An arginine stands out in this site: a positive charge on a loop, close to a helix that offers mostly apolar side chains. It belongs to a glutathione S-transferase from an unclassified betaproteobacterium, a member of an enzyme family best known for attaching glutathione to other molecules. The binder is a small helical protein of 78 residues. The structures are computed, and every effect reported here rests on a prediction model's scoring of the interface, not on a measurement.

Target sequence: MIDCYAWKTGNGRKAILMLAECGLPHRIIPIDLSKGEHKTPEYTKINPNQVIPAIIDHDVPGGPLTLFESGAILLYLADKSGKLLPAGARERGTCYQWMFWHSATFVPGVIALHLMAQGRIPREPAQEQAARARARVLYGMLETRLAGSVYLAGNDYCVADVMMAPMLTRRAWHGIDLADFPAVKRWYDAIVARPAAAEAFSDKPLK

Starting binder sequence: SDPDERFVRDLMSAVNSGKLSESAAVMKLIDVMARGGGAERTRKIVDAVLSSVDPTDRKQKKRAEFLVDIIREAMSEA

Folding the sequences together gives this model.
Amino acid sequence: MIDCYAWKTGNGRKAILMLAECGLPHRIIPIDLSKGEHKTPEYTKINPNQVIPAIIDHDVPGGPLTLFESGAILLYLADKSGKLLPAGARERGTCYQWMFWHSATFVPGVIALHLMAQGRIPREPAQEQAARARARVLYGMLETRLAGSVYLAGNDYCVADVMMAPMLTRRAWHGIDLADFPAVKRWYDAIVARPAAAEAFSDKPLK
Amino acid sequence: SDPDERFVRDLMSAVNSGKLSESAAVMKLIDVMARGGGAERTRKIVDAVLSSVDPTDRKQKKRAEFLVDIIREAMSEA
């Protein structure tokens, strides 16, 4: 049994999608960010960064394993399930490249736009316009890759795609219309159409 | 002295004096963190923000806590 602490943010949707794809026994435990549930002493013991997602896997030799960091969670689940982790060295290396690009380049490049859209920082026009220009460069990098590849790491859907696709639910905040990025659109629509994607890409609140 | 600590000290002084807006401060902090170093650098920057506060100034303390909250959410809620 895997407990998954999540909310329907870009990061939370990654874990929801991955668990549905893996077919592992799990439950989603909502952490309502608007109620500050991520900052309670109870949740802080699970993730000291006070962010989602996090998991507790109760089915591990030696006792329960607690993990945070969405990329680490996704890789852990891929290994445990034997699903969505490329076997070949080329595809595996490319998979890791795009996962780290997501965390180290994409997220920092768009996060100020999320904060502006959420009202957490002011929407100053010059700063918003510069951040949107940066976001457009990042989507262009995705477009270039996906114009030459079915999925991020090659011909097969893998954990890199699971990590990246949920962030595109926030594309309006990034100032992006996927019609401008046809390879990204084809790729995103294919992932959203997967039966396992239904909960992760739904706007329905978590219970 | 540590360049990140000096950067944060100067940044917090500018925000506390009104010379820099909170949104500009957040974008500068995110930019510095995006240059690498991951979770360890983020923790160092958070510690520097919290240690830059005059403990008797409620406004500075509230602002520092706000910036830390924003940074933590930004690095995980993307």

The arginine is R120 of the target. In the starting model, binder residue E73, on helix 4, forms a salt bridge with it, while I70, one turn earlier, packs against R120 and L115. Nearby, D69 pairs with target K39. Further along helix 4, A74 meets I111, S76 meets V51, and A78, just past the helix, meets V107. Helix 2 supplies the other half of the interface: V26 lies on I121, M27 on Q127, I30 on P108 and I111, and A34 on P108. Just before that helix, S21 hydrogen-bonds to E124. This starting design is the first parent. A candidate replaces the parent only when it is predicted to bind better.

## Candidate 1: R72P + E73P + A74T

Three neighbours on helix 4 change. In the parent, R72 lies loosely near N49, Q50 and V51, E73 holds its salt bridge with R120, and A74 packs on I111. With R72P + E73P + A74T introduced, the predicted affinity of the binder for the target falls, and the parent stays. The new side chains have no reliably modelled position, so their contacts cannot be read. A likely contributor is the lost charge: proline cannot replace the glutamate's pairing with R120.

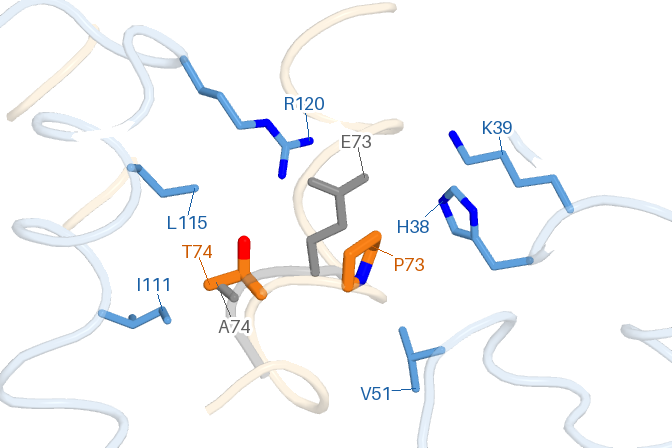
Close-up of A74T and E73P, with the old side chains gray, the new ones orange and target residues, including R120, K39 and I111, blue. Each close-up shows one of several predicted models, with close polar atoms joined by dashes; the text follows the consensus of the predictions, so the two can differ.

## Candidate 2: V26M + S76L + A78Y

These mutations span both halves of the interface. V26 packs on I121 from helix 2, S76 on V51 from helix 4, and A78 on V107 from the tail. The V26M + S76L + A78Y combination compromises predicted affinity for the target, and the parent is kept. None of the new side chains is placed with confidence. All three are larger than the residues they replace, so crowding is a reasonable inference, though the set does not show which one matters.

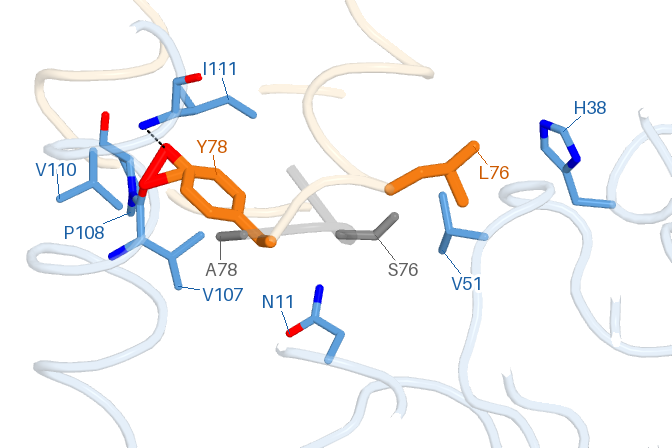
Close-up of A78Y and S76L, with target residues including N11, V51, V107 and I111.

## Candidate 3: T42V + V53S + K62A

Here the mutations lie away from the target: T42 on helix 3, V53 in a loop and K62 on helix 4 have no steady contact with it. Once the T42V + V53S + K62A variant is considered, binding is expected to increase greatly relative to the parent, and this candidate becomes the new parent. The replacements still do not touch the target. Elsewhere, A24 now packs on Q127, I30 reaches A112, and E73 adds a salt bridge with K39. That extra charge pairing may help, but how distant mutations produce it is unclear, and none can be credited alone.

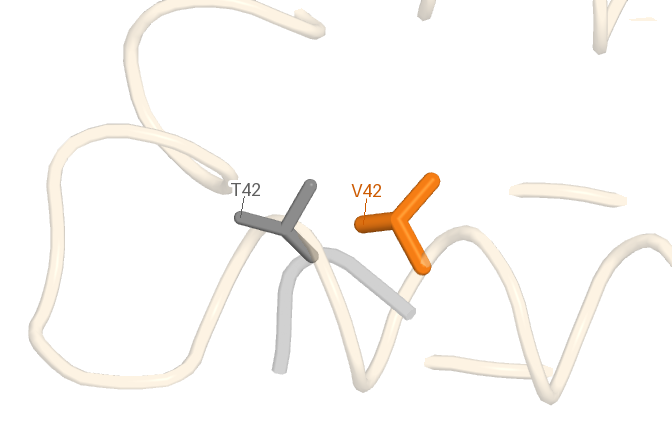
Close-up of T42V, with the old binder laid onto the new pose and no target residue near enough to be drawn.

## Candidate 4: M75G + A78Q

In the parent, M75 packs on V107 and I111 while its backbone hydrogen-bonds to N11. A78 packs on V107 and M167, and its backbone bonds with that of G10. If M75G + A78Q is made, the binder is predicted to bind the target much worse, so the parent stands. G75 has no steady contact, whereas Q78 now bonds to N11 and packs on N11 and V51. The whole pose shifts: F66 gains R120 and I121, and R72 bonds to Q50, but S23 and A24 lose Q127 and M27 loses A131. Glycine has no side chain with which to replace methionine's apolar packing, which probably contributes.

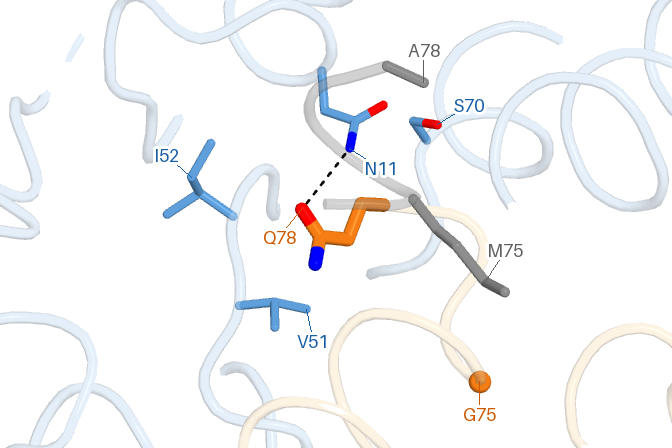
Close-up of A78Q and M75G, with the old binder laid onto the new pose and target residues N11, V51, I52 and S70.

## Candidate 5: R41G + S53V + E65K

R41 on helix 3, S53 in its loop and E65 on helix 4 all lack steady target contacts. S53V restores the starting residue at that position. With R41G + S53V + E65K introduced, the affinity of the binder for the target is predicted to fall, and the parent is retained. The new residues remain clear of the target, but I30 loses A112, A74 loses L115, and the backbone of M75 loses its bond to N11. Those losses fit the weaker prediction without showing which mutation causes them.

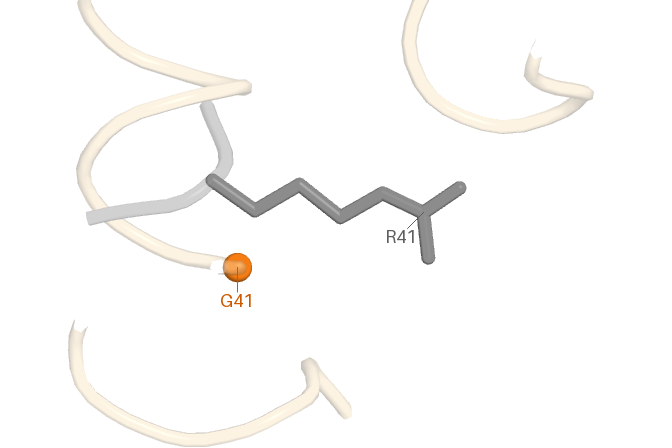
Close-up of R41G, with the old binder laid onto the new pose and no target residue near enough to be drawn.

## Candidate 6: S76H + A78F

S76 packs on V51 and bonds to N11 through its backbone. A78 packs on V107 and M167 and shares a backbone bond with G10. The S76H + A78F pair severely compromises predicted affinity for the target, leaving the parent in place. The model settles on no dependable arrangement for either new side chain. Both are aromatic rings where small residues stood, so excess bulk is again a plausible reason.

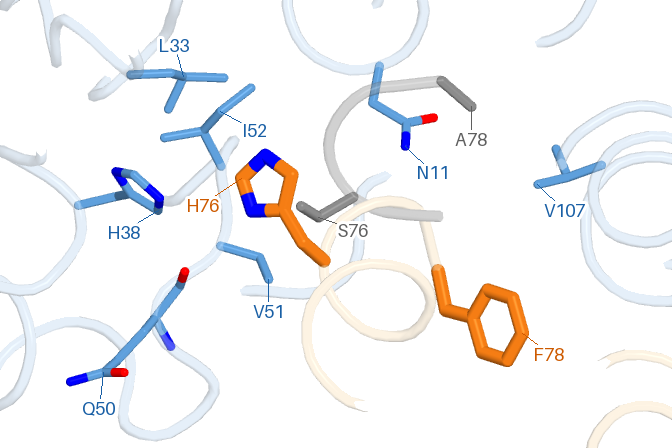
Close-up of A78F and S76H, with the variant laid onto the earlier design's pose and target residues including N11, V51 and V107.

## Candidate 7: V8L + S13T + L50F

V8 and S13 sit on helix 1 and L50 in a loop, all without steady contact with the target. Once the V8L + S13T + L50F variant is considered, binding is expected to increase relative to the parent, and the candidate takes over as parent. The three new residues make no target contact either. Nothing at the interface explains the gain, and the mutations cannot be ranked among themselves.

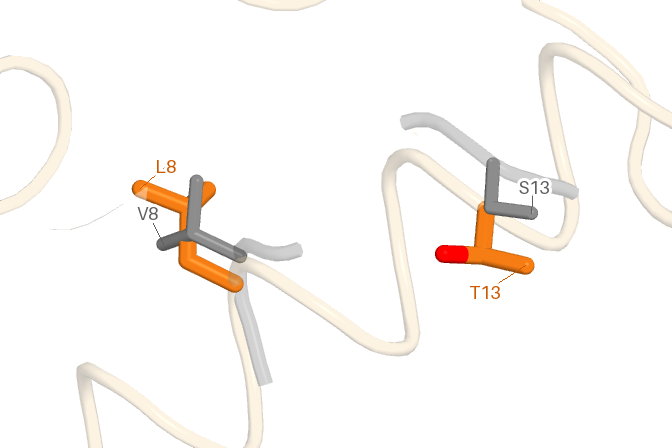
Close-up of V8L and S13T, with no target residue near enough to be drawn.

## Candidate 8: S23F + E73W + E77Y

S23, on helix 2, hydrogen-bonds to the backbone of P122 and packs on Q127. E73 forms salt bridges with K39 and R120. E77 packs on L33, and its backbone bonds to R170. If S23F + E73W + E77Y is made, the binder is predicted to bind the target far worse, and the parent remains. No trustworthy contacts emerge for the replacements. Tryptophan carries no negative charge to answer K39 and R120, a likely part of the loss, but the other two mutations may share in it.

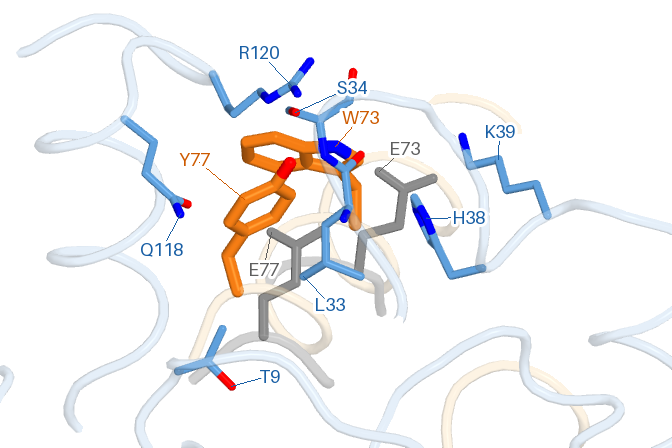
Close-up of E77Y and E73W, with target residues including L33, K39, Q118 and R120.

## Candidate 9: E22K + S23R + V26I

This group lies along helix 2. E22 only grazes P122, S23 bonds to the backbone of P122 and packs on Q127, and V26 packs on I121. With E22K + S23R + V26I introduced, the predicted affinity of the binder for the target falls steeply. The parent is unchanged. The new contacts cannot be read with confidence. Arginine is much larger than serine, which may disrupt the close fit at P122, though its share is not isolated.

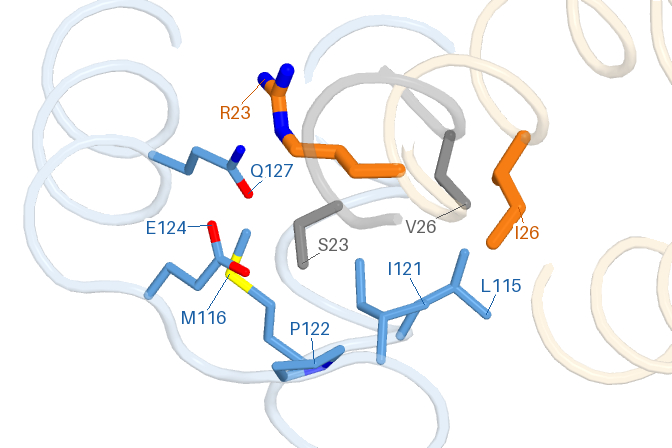
Close-up of S23R and V26I, with target residues including I121, P122, E124 and Q127.

## Candidate 10: I70T + A74I

I70 packs on L115 and R120, and A74, one turn later, on I111 and L115. The I70T + A74I mutations strongly compromise predicted affinity for the target, so the parent is kept. T70 still packs on R120 but loses L115, while I74 keeps both its partners and adds Q118. Threonine is smaller and more polar than isoleucine, so weaker apolar packing at L115 is a probable reason. The contacts gained by I74 do not make up for it.

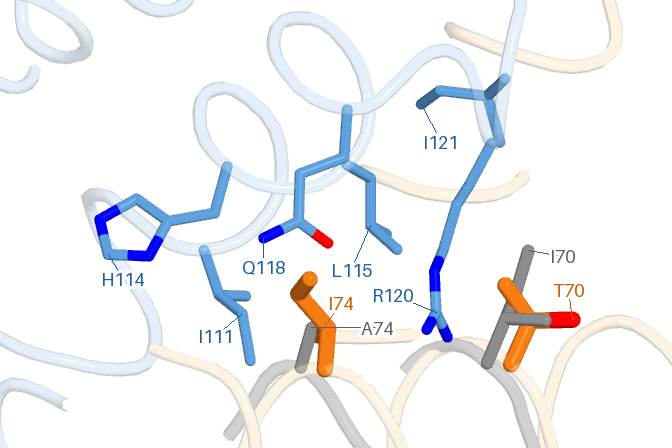
Close-up of A74I and I70T, with target residues including I111, L115, Q118 and R120.

## Candidate 11: M27K + R72A + A78I

M27 packs on Q127 and A131, the side chain of R72 hydrogen-bonds to the backbone of N49, and A78 packs on M167 while its backbone bonds with that of G10. Once the M27K + R72A + A78I variant is considered, binding is expected to decrease sharply relative to the parent, which therefore stays. The model is unsure where the new side chains go. Alanine cannot supply the bond that R72 makes through its side chain, which may account for part of the drop.

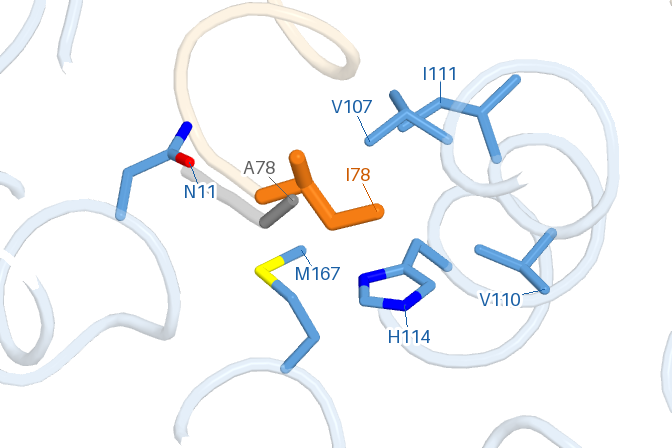
Close-up of A78I, with target residues including V107, I111, H114 and M167.

## Candidate 12: S21D + I30Q

S21 hydrogen-bonds to E124, and I30 packs on P108, I111 and A112. If S21D + I30Q is made, the binder is predicted to bind the target far worse, and the parent holds. D21 packs on E124. Q30 keeps I111 and hydrogen-bonds to the backbone of P108 and A112, and V26 gains A112. The probable trouble at position 21 is repulsion, since aspartate and E124 are both negative. Position 30 also becomes more polar, so the blame may be shared.

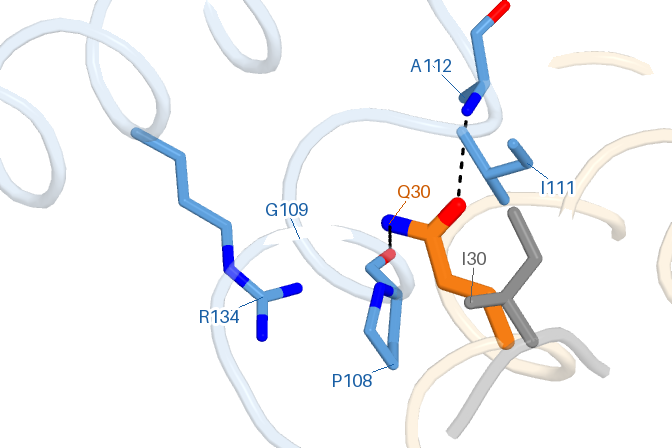
Close-up of I30Q, with target residues including P108, I111 and A112.

## Candidate 13: A24T + I70Q

A24 packs on Q127, and I70 on L115 and R120. With A24T + I70Q introduced, the affinity of the binder for the target is predicted to fall, and the parent is retained. T24 hydrogen-bonds to Q127, and Q70 bonds to and packs on R120 but loses L115. Around them, E73 gains a bond to H38 and E77 a salt bridge with R120, while M75 loses V107 and P108. Polar gains seem not to repay the lost apolar packing.

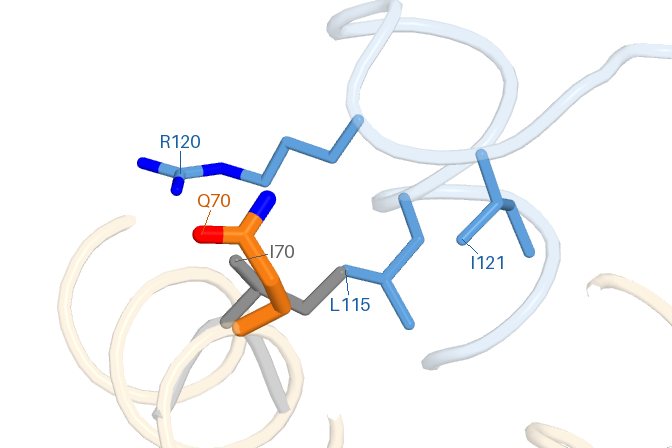
Close-up of I70Q, with target residues L115, R120 and I121.

## Candidate 14: A34M + A78V

A34 packs on P108 from helix 2. A78 packs on M167 and shares a backbone bond with G10. The A34M + A78V pair compromises predicted affinity for the target, so the parent remains. M34 still packs on P108, and V78 keeps the G10 bond and M167 while adding V107, I111 and H114. E77 also gains a salt bridge with R120. The contacts, richer on paper, do not explain the loss.

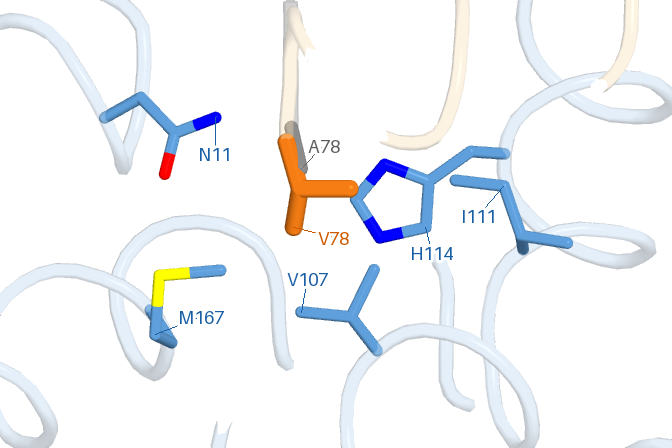
Close-up of A78V, with target residues N11, V107, I111, H114 and M167.

## Candidate 15: E22L + V26Y + S76N

E22 lies loosely by P122, V26 packs on I121, and S76 packs on V51 with a backbone bond to N11. Once the E22L + V26Y + S76N variant is considered, binding is expected to decrease greatly relative to the parent, which stays in place. The new side chains lack a dependable placement. Tyrosine is far bulkier than valine and may fit poorly beside I121, but the three effects cannot be separated.

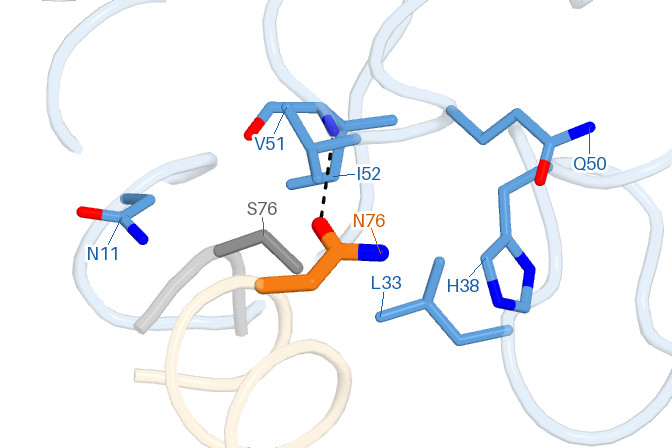
Close-up of S76N, with target residues including N11, V51 and I52.

## Candidate 16: E65K + S76A

E65 has no steady target contact. S76 packs on V51, and its backbone bonds to N11. If E65K + S76A is made, the binder is predicted to bind the target better, and this candidate becomes the parent. K65 remains out of contact, A76 keeps both of the serine's interactions, and E77 now packs on T9. Alanine is small and apolar, which plausibly suits V51, though the part played by E65K is unknown.

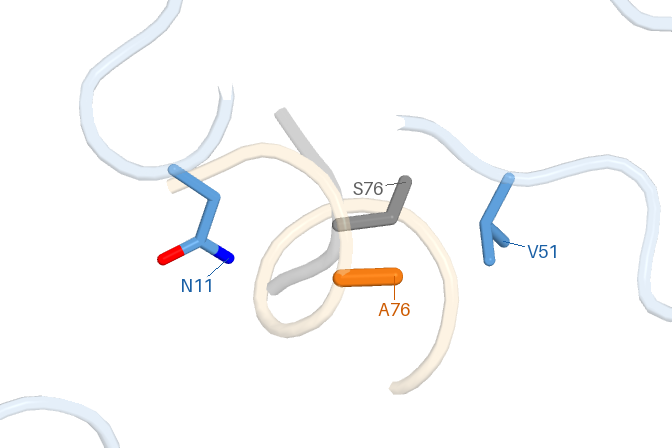
Close-up of S76A, with target residues N11 and V51.

## Candidate 17: S23T + F66R + A76S

S23 bonds to the backbone of P122 and packs on Q127, F66 has no steady contact, and A76 packs on V51 with its backbone bonded to N11. A76S brings back the earlier serine. With S23T + F66R + A76S introduced, the predicted affinity of the binder for the target holds steady, and the parent is kept. T23 preserves the P122 bond and packs on I121, E124 and Q127. S76 keeps the contacts of A76, R66 touches nothing, and E77 loses T9. Threonine retains serine's hydroxyl and is only slightly larger, which probably explains why position 23 tolerates it.

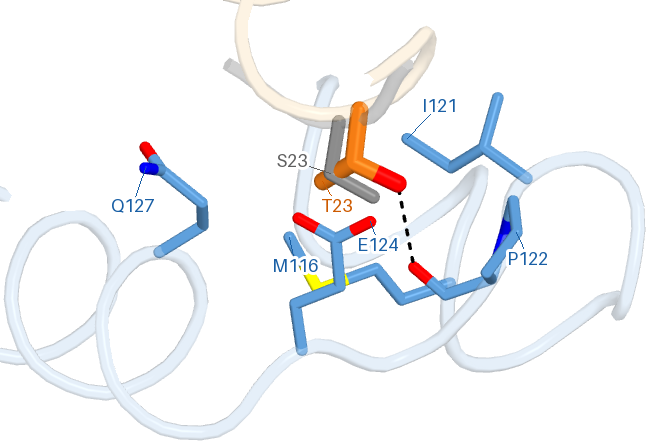
Close-up of S23T, with target residues including I121, P122, E124 and Q127.

## Candidate 18: V15L + V32F + V49A

V15 on helix 1, V32 on helix 2 and V49 on helix 3 have no steady contact with the target. The V15L + V32F + V49A combination boosts predicted affinity for the target, and the candidate becomes the parent. The new residues do not touch the target, and the one gain elsewhere is S23 packing on E124. That is thin evidence for a cause, and no single mutation earns the credit.

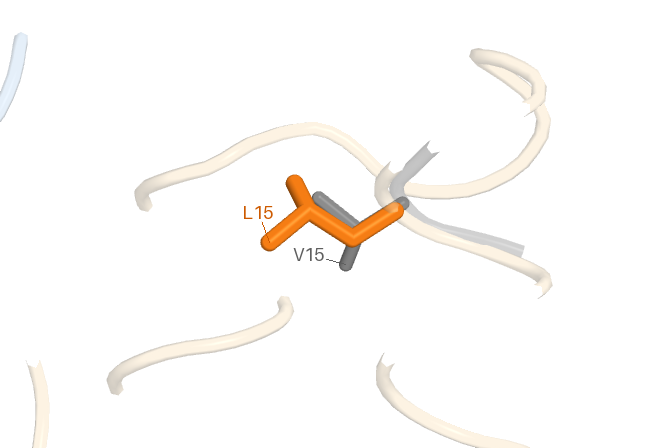
Close-up of V15L, with no target residue near enough to be drawn.

## The resulting design

Candidate 18 is the overall best, and its predicted binding is far stronger than that of the starting design. It carries the mutations of candidates 3, 7, 16 and 18.

Final binder sequence: SDPDERFLRDLMTALNSGKLSESAAVMKLIDFMARGGGAERVRKIVDAAFSSSDPTDRKQKARAKFLVDIIREAMAEA

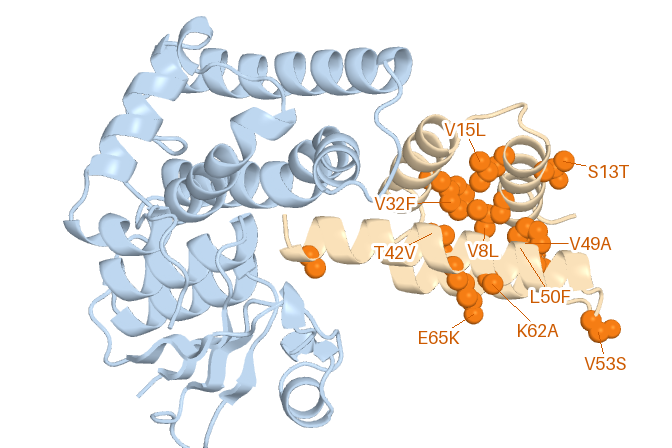
The whole final complex, with the target pale blue, the binder pale orange and the side chains that differ from the start shown as orange spheres.

## What this target wants from a binder

The predictions favor an acidic residue at binder position 73, facing K39 and R120; both sets that remove it do worse. Beside it, position 70 favors a sizeable apolar side chain. Threonine and glutamine both lose L115, and both sets fall, although each has a partner mutation.

Further along helix 4, position 76 favors a small residue against V51. Alanine and serine both serve, while leucine, histidine and asparagine appear only in losing sets. M75 is worth keeping for its apolar packing on V107, P108 and I111. At position 78, alanine is the safest choice: every larger replacement sits in a losing set, though always in company. R72 likewise merits keeping for its bond to the backbone of N49.

On helix 2, position 23 favors a small side chain with a hydroxyl, able to bond to the backbone of P122. Position 26 favors valine against I121, and positions 27 and 30 favor apolar side chains, with less certainty because their replacements are never tried alone. Near E124, a negative charge at position 21 is best avoided.

Finally, much of the predicted gain comes with mutations that never touch the target. The contacts do not say why, so those positions deserve attention without a firm rule.